Reading a series of nanobody mutations against BarA

An isoleucine on a helix of BarA, a protein from Oscillatoriaceae, offers its branched, oily side chain to the nanobody discussed here. A valine sits one turn further along, with asparagines and a glutamate nearby, so the site mixes hydrophobic and polar surface.

The target sequence is: MSNSTELPISDVVVPQTETEKQLAEIWKDVLSVETISIEDRFMDIGGNSINLVEVVNQVTEKMGVSIKARWFFDKHKSTIAELSKEIDAVREQTH

The starting nanobody is: DVQLVESGGGLVQPGGSLRLSCAASGFTVRDNSMGWFRQAPGKEREFIGAIVAKSGFTYYEVSEKGRFTISRDNSKNTLYLQMNSLRPEDTAVYYCAADRQRKNQWYKDYWGQGTLVTVSS

Structure prediction before any mutation:
């Protein structure tokens, strides 16, 4: 009988930039998870239409940036890595 | 047990207004993020918007901005959806849902049974 253990989390990519670290903490809090990869897609690790709004709210409050909820439905923008690039781009335009 | 009960649906003329209610029991609306969805006949369920636990931050899908307002009354443990300038395209069954505070590593979504809104002349 095969065991029920999933593969190890060997594909975990840890946050590198300050923006990625901030987003990782927000996602862990909203999704109630201990470990997160910056390449995980929000909807694949417990995200839904309601809790993504909580992420938008926390990004505004903690990071001072307004992000768009619809980015979470775009598989090219729904990871911490890609969202961090979008946030950094917004910050460069306003700085 | 957790229960969500929608009410306030009915027949309304184009251009009219309607307020939907979602009475919650088994949890506190202030402490749990909640949202509104709708499903028209033959279509997939559509997200309308949400209100975040505690802070009350609200988000609306762009297509509904300005016509729909989400609010809550914490003393009545009730979520509301105010709909203005209704159109025939708004005809759907409307659902409330909650992302309740988790007791373990995984969260659960809870749904009401829905209330029918018909917009027709």
């Amino acid at each position: 009988m095969s065991n029920s253990t999933e593969l190890p989390i060997s594909d975990v990519v840890v946050p590198q930039t300050e923006t990625e670290k901030q987003l990782a903490e927000i996602w862990k809090d909203v999704l109630s998870v201990e470990t997160i990869s910056i390449e995980d897609r929000f909807m694949d690790i417990g995200g839904n239409s309601i809790n993504l709004v909580e992420v938008v709210n926390q990004v505004t409050e903690k990071m001072g940036v307004s992000i768009k909820a619809r980015w979470f439905f775009d598989k090219h923008k729904s990871t911490i890595a890609e969202l961090s690039k979008e946030i950094d781009a917004v910050r460069e335009q306003t700085h | 047990d957790v229960q969500l009960v929608e009410s306030g649906g009915g027949l309304v003329q184009p251009g009219g207004s309607l307020r939907l209610s979602c009475a919650a029991s088994g949890f506190t609306v202030r402490d749990n993020s909640m949202g509104w969805f709708r499903q028209a006949p033959g279509k997939e369920r559509e997200f309308i918007g949400a209100i975040v636990a505690k802070s009350g931050f609200t988000y609306y899908e762009v297509s509904e901005k300005g016509r729909f307002t989400i609010s809550r009354d914490n003393s009545k443990n009730t979520l509301y959806l105010q709909m203005n300038s209704l159109r025939p395209e708004d005809t759907a069954v409307y659902y409330c849902a909650a992302d309740r505070q988790r007791k373990n590593q995984w969260y659960k979504d809870y749904w009401g049974q829905g209330t029918l809104v018909t917009v027709s002349s």

All structures and binding effects here are computed, and none has been checked by experiment. Numbering runs sequentially along each chain and follows no antibody scheme. Every mutation is in the binder, and each step is compared with the working design, meaning the best variant up to that point.

At the start, the binder's framework residue F37 rests against target S49 and I50, and F47 against target S49 and V53. From CDR2, A50, V52, F57 and Y59 gather around target V53. In CDR3, D109 hydrogen-bonds to target N48, while D99 lies against target I50, close to the like charge of target E54.

Step 1 is G35W in CDR1, and it is predicted to be harmful. The glycine only grazes target I50, and with tryptophan there the model finds no reliable binding arrangement. A light contact need not mean spare room: glycine may simply let the target helix come close.

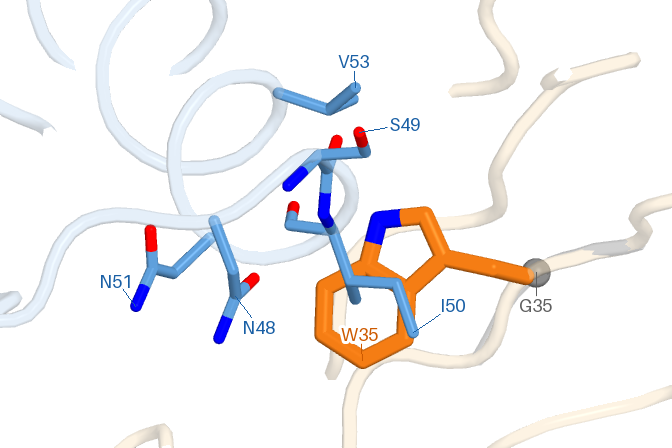
G35W overlaid on the earlier pose near target S49, I50 and V53, with the old side chain gray, the new one orange and target residues blue. Throughout, dashed lines are the polar contacts of just the one model drawn; some don't hold up in repeat predictions, and the text doesn't count them.

Step 2, R102F in CDR3, is predicted to diminish binding. The arginine brushes target V30 and S32, whereas the phenylalanine variant cannot be placed with confidence. A flexible, charged side chain has become a rigid, oily one, but such faint contacts do not explain the loss.

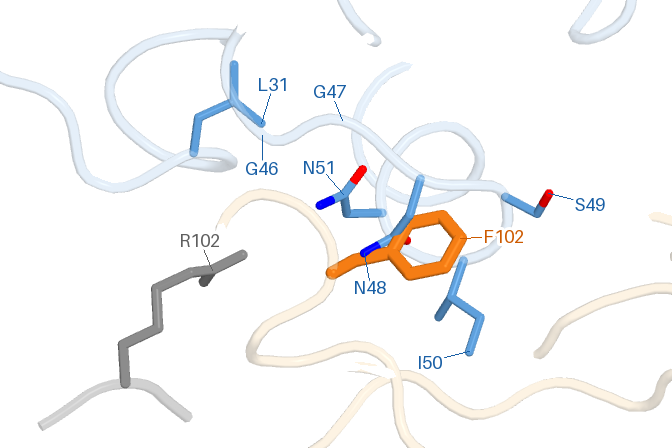
R102F overlaid on the earlier pose, with target L31 and G46 through N51.

With V52H in CDR2, step 3, predicted affinity decreases. The valine fits against target V53, E54 and N57, and the histidine variant has no dependable pose. A larger, more polar ring probably suits this spot on the helix less well than a compact hydrocarbon.

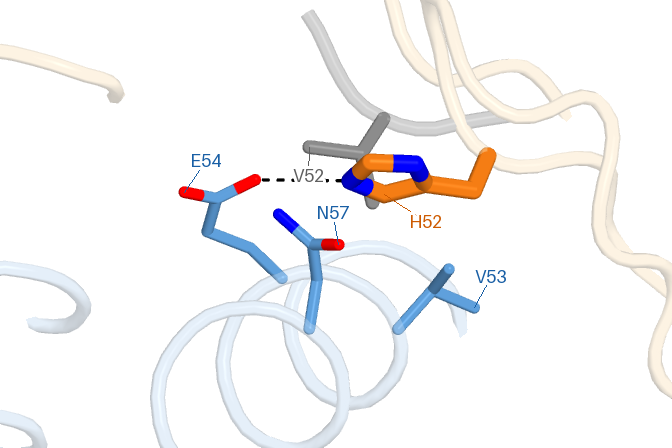
V52H beside target V53, E54 and N57.

Step 4 pairs F57Q in CDR2 with Y107S in CDR3, a combination predicted to be harmful. Binder F57 covers target V53, V56 and N57, while Y107 skims target G46, N48 and N51. With both rings gone, the docking becomes uncertain. Lost hydrophobic cover over the valines is a plausible cause, although the mutations are not separated.

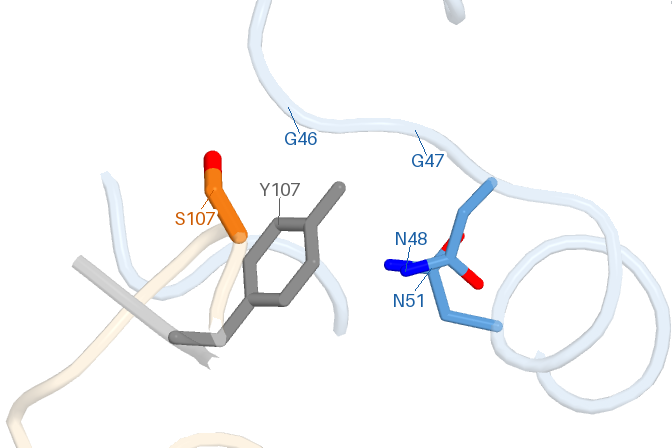
Y107S superimposed on the earlier pose near target G46, N48 and N51.

Step 5 tries G35V, and predicted affinity drops. Glycine's glancing contact with target I50 gives way to a complex that cannot be modeled reliably. Valine is much smaller than tryptophan, so this suggests that even modest bulk is unwelcome here.

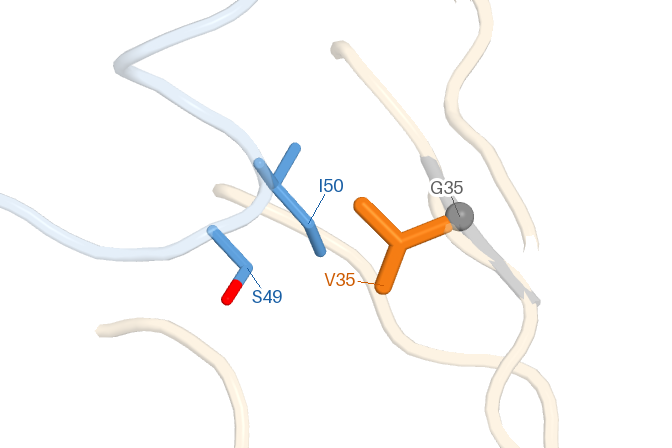
G35V superimposed on the earlier pose beside target S49 and I50.

In step 6, S55L in CDR2 and R102G in CDR3 are together predicted to diminish binding. The serine lightly touches target N57, as the arginine does target V30 and S32, and the variant has no convincing placement. Leucine may suit the polar edge poorly, or glycine may loosen CDR3, but the contacts cannot decide this.

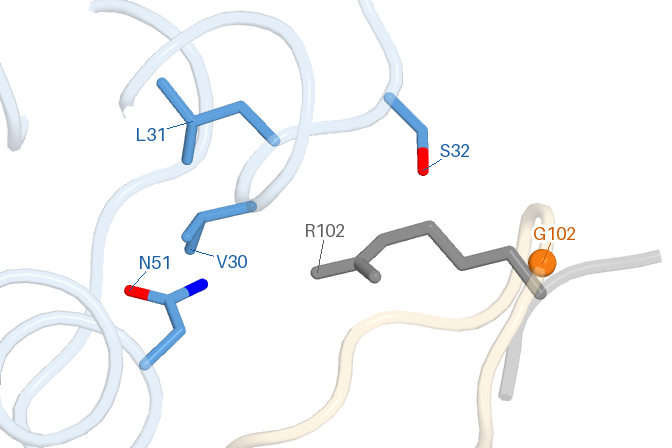
R102G overlaid on the earlier pose near target V30, L31 and S32.

G35R with R102K, step 7, is predicted to be harmful. Both original residues make only marginal contact, and no trustworthy pose emerges afterward. Lysine preserves the charge at binder position 102, so suspicion falls on the long arginine beside target I50, in line with the single mutations at position 35.

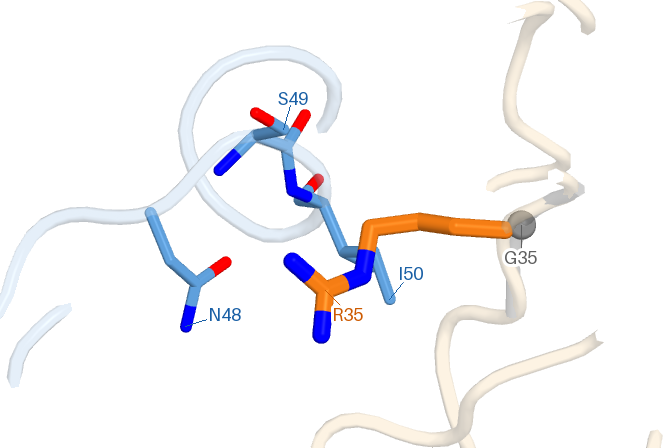
G35R set onto the earlier pose beside target N48, S49 and I50.

Step 8 combines G35F with Y59W in CDR2, and predicted affinity decreases. The tyrosine lies against target V53 and A69, but the variant is too uncertainly placed to show what tryptophan does there. Crowding at binder position 35 could account for the result alone.

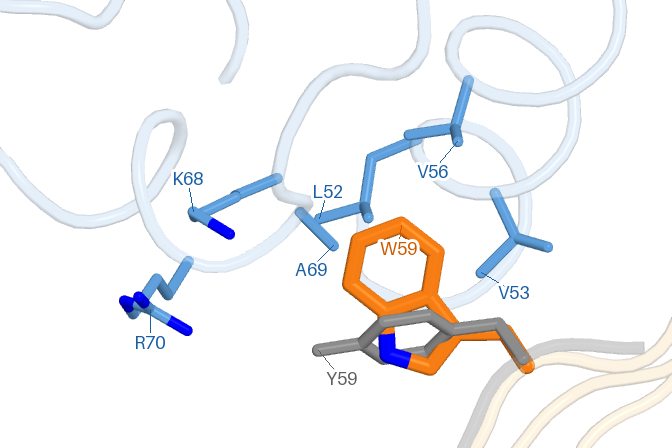
Y59W set onto the earlier pose near target V53, V56 and A69.

Step 9 makes the single mutation F57D, which is predicted to diminish binding. The ring's contacts with target V53, V56 and N57 give way to an unresolved pose. Aspartate is costly to remove from water and offers valines little surface. Like the variant carrying F57Q, this suggests that the position needs a hydrophobic side chain.

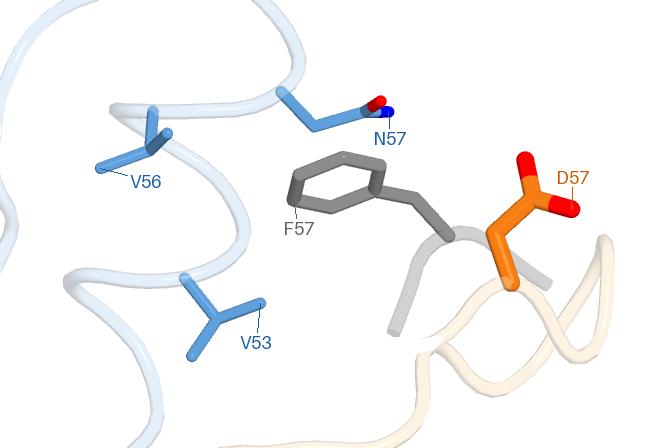
F57D beside target V53, V56 and N57.

Step 10 changes neighbors in CDR3, W106G and Y107T, and predicted affinity increases greatly. The tryptophan has no consistent target contact, whereas the glycine makes a main-chain hydrogen bond to the backbone of target S32. The threonine settles against target L31, replacing tyrosine's faint contacts with target G46, N48 and N51. Elsewhere, binder S33 gains a hydrogen bond to target E54, and binder Q101 bonds to the backbone of target D29 and V30.

Shedding the large rings probably lets CDR3 lie along the target loop, perhaps aided by glycine's backbone freedom. Neither mutation can take the credit alone, and both enter the working design.

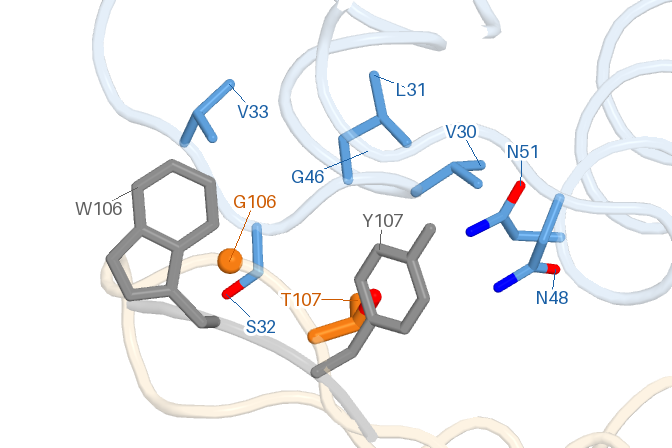
W106G and Y107T with target V30, L31, S32 and N48.

Step 11, Y59L with N104W in CDR3, is predicted to be very harmful. In the working design, binder N104 hydrogen-bonds to target S32 through backbone and both bonds to and rests against target E34, while binder Y59 meets target V53 and A69. The variant has no reliable pose. Tryptophan may disrupt the polar fit at the loop, and leucine may be a poor substitute for a flat ring.

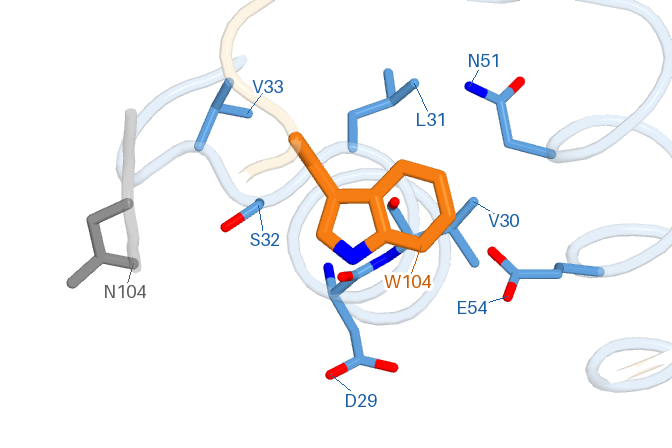
N104W overlaid on the earlier pose near target D29 through V33.

D109M in CDR3, step 12, is predicted to boost binding. Aspartate's hydrogen bond to target N48 is exchanged for methionine packing against both N48 and I50. A flexible, nonpolar chain apparently gains more by covering the isoleucine than the charged group gains from its bond. The working design now includes M109.

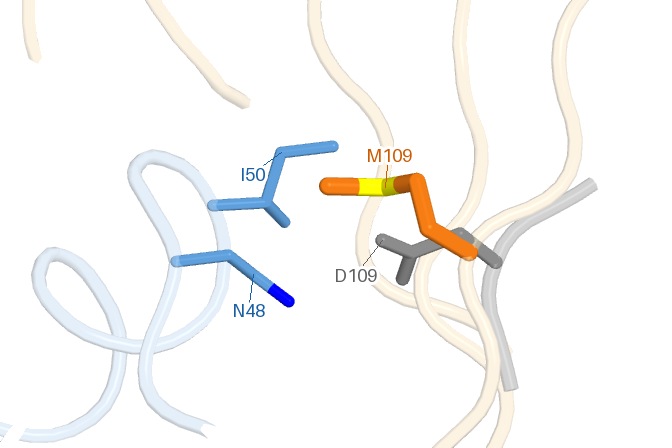
D109M beside target N48 and I50.

Step 13 brings G35Y and S55A, and predicted affinity falls sharply. The original residues only brush target I50 and N57, respectively, and the variant cannot be docked convincingly. Losing the serine hydroxyl may contribute, but tyrosine fits the pattern of every larger residue tried at binder position 35.

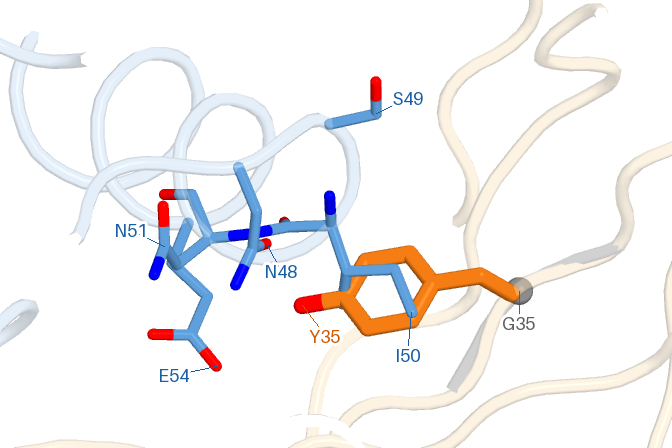
G35Y superimposed on the earlier pose near target I50, N51 and E54.

Step 14, D99V with N104G in CDR3, is predicted to be harmless, leaving binding about the same. Valine keeps the contact with target I50 and removes the negative charge near target E54, but gives up aspartate's hydrogen bond to target N48 and its packing against N51. Glycine retains the backbone bonds to target S32 while losing the contacts with target E34. Gains and losses may cancel, or each may be small. The working design keeps D99 and N104.

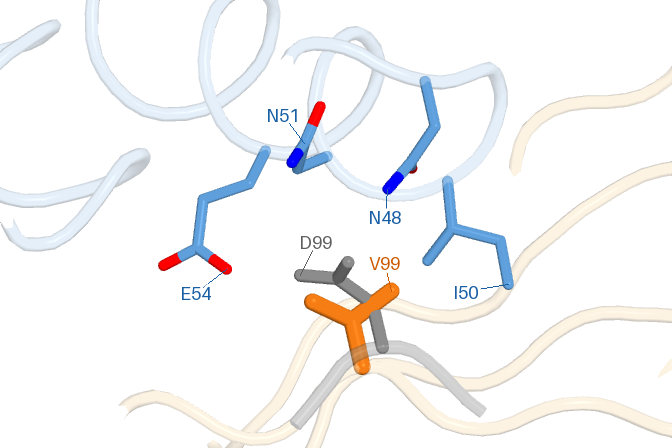
D99V among target N48, I50, N51 and E54.

In step 15, A50I in CDR2 and A98M in CDR3 are predicted to diminish binding greatly. The binder's new isoleucine touches target I50 and V53 just as the alanine does, and position 98 still only grazes target I50. However, binder V52 loses its packing against target V53 and E54. The added bulk seems to prop the surfaces apart without reaching new partners, though either mutation could be responsible.

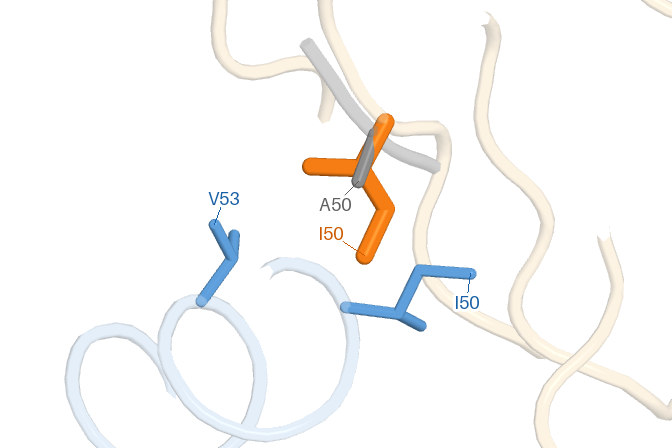
Binder mutation A50I beside target I50 and V53.

Step 16 joins Y59V to G106T and is predicted to be strongly harmful. Beforehand, the tyrosine contacts target V53 and A69 and the glycine bonds to the backbone of target S32; afterward, the placement is unreliable. Valine may be too short to replace the ring, and threonine may resist the backbone shape that glycine adopts.

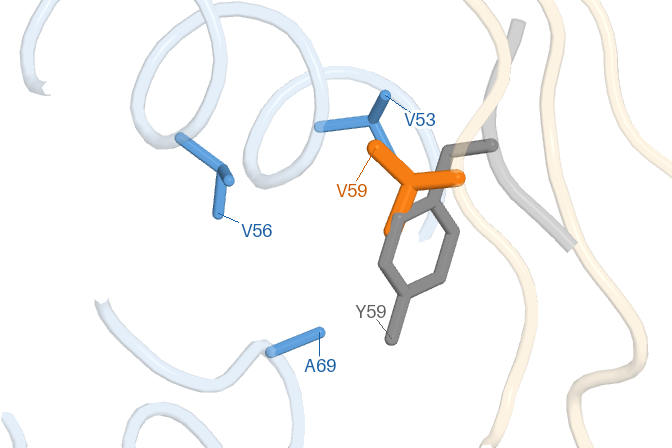
Y59V with target V53, V56 and A69.

Step 17 combines Y59F with Q101K in CDR3, and the pair is predicted to be helpful. Phenylalanine keeps the contacts with target V53 and A69, so that packing does not appear to need the hydroxyl. Lysine loses glutamine's bond to the backbone of target D29 but keeps the one to V30, lies against V30 and S32, and forms a salt bridge with target E54. Binder S55 also gains a hydrogen bond to target N57. The charge pairing is an attractive explanation, especially with binder D99 near the same glutamate, but it is not tested alone. Both mutations are carried forward.

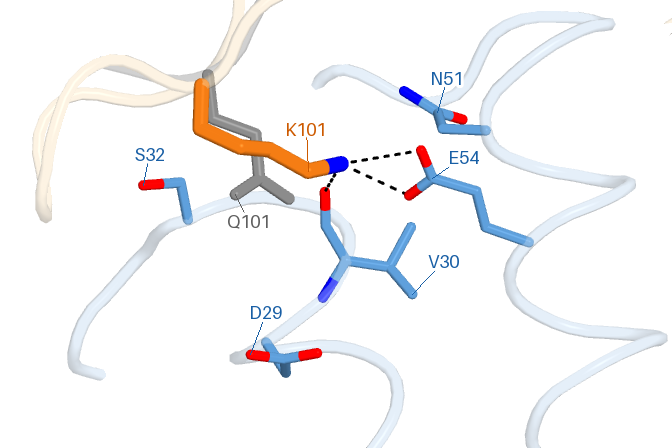
Q101K with target D29, V30, S32 and E54.

With S33R in CDR1 and D99G, step 18, predicted affinity decreases steeply. The serine sits against target E54 and hydrogen-bonds to it, while the aspartate now bonds to target N48 and N51 and contacts I50. No credible pose remains for the variant. Arginine complements glutamate in charge but may not fit where serine does, and glycine removes the side chain that engages the asparagines.

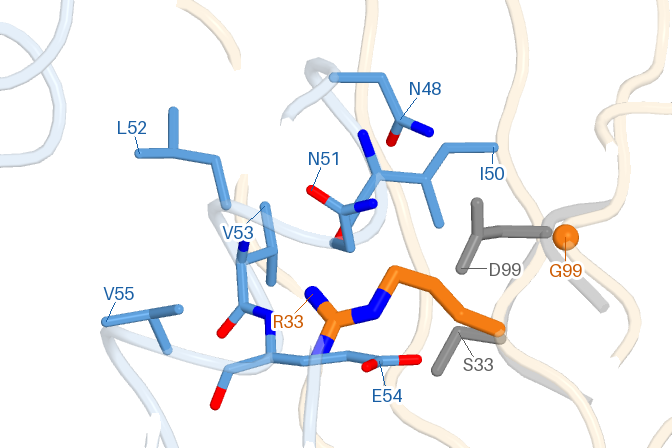
S33R and D99G overlaid on the earlier pose near target N48, I50, N51 and E54.

The best design of the series is the one from step 17, carrying Y59F, Q101K, W106G, Y107T and D109M. It is predicted to bind far better than the start, and its interface is modeled with confidence.

Its sequence is: DVQLVESGGGLVQPGGSLRLSCAASGFTVRDNSMGWFRQAPGKEREFIGAIVAKSGFTFYEVSEKGRFTISRDNSKNTLYLQMNSLRPEDTAVYYCAADRKRKNQGTKMYWGQGTLVTVSS

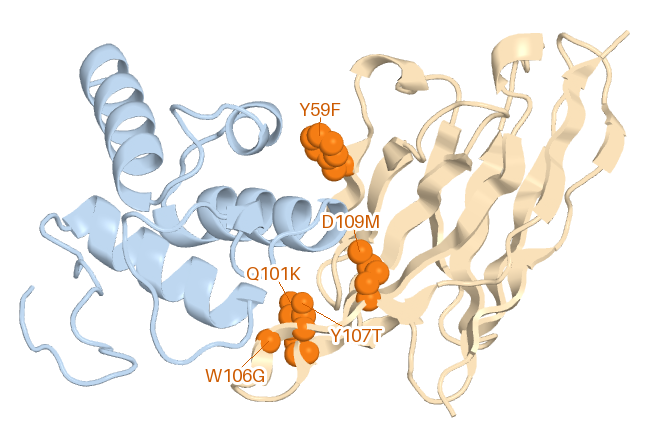
The whole final complex, with the target pale blue, the binder pale orange and side chains that differ from the start as orange spheres.

The predictions favor a binder that covers target I50 and V53 with closely fitted hydrophobic side chains. On the binder, that means aromatic rings at 57 and 59, compact A50 and V52, and methionine at 109, alongside framework F37 and F47, which are never varied. They also favor a CDR3 whose residues 104 to 106 bond to the backbone of target S32, with glycine at 106 and threonine at 107 against target L31. Around this core, target E54 pairs with a small hydrogen-bonding residue at binder 33 and lysine at 101, while binder S55 and D99 meet the target's asparagines, although the aspartate appears replaceable in at least one combination.

The predictions argue against enlarging binder G35, or placing histidine at 52, polar residues at 57 or phenylalanine at 102. On the weaker evidence of paired mutations, they also discourage extra bulk at 33, 50, 98, 104 and 106, and aliphatic replacements for the ring at 59.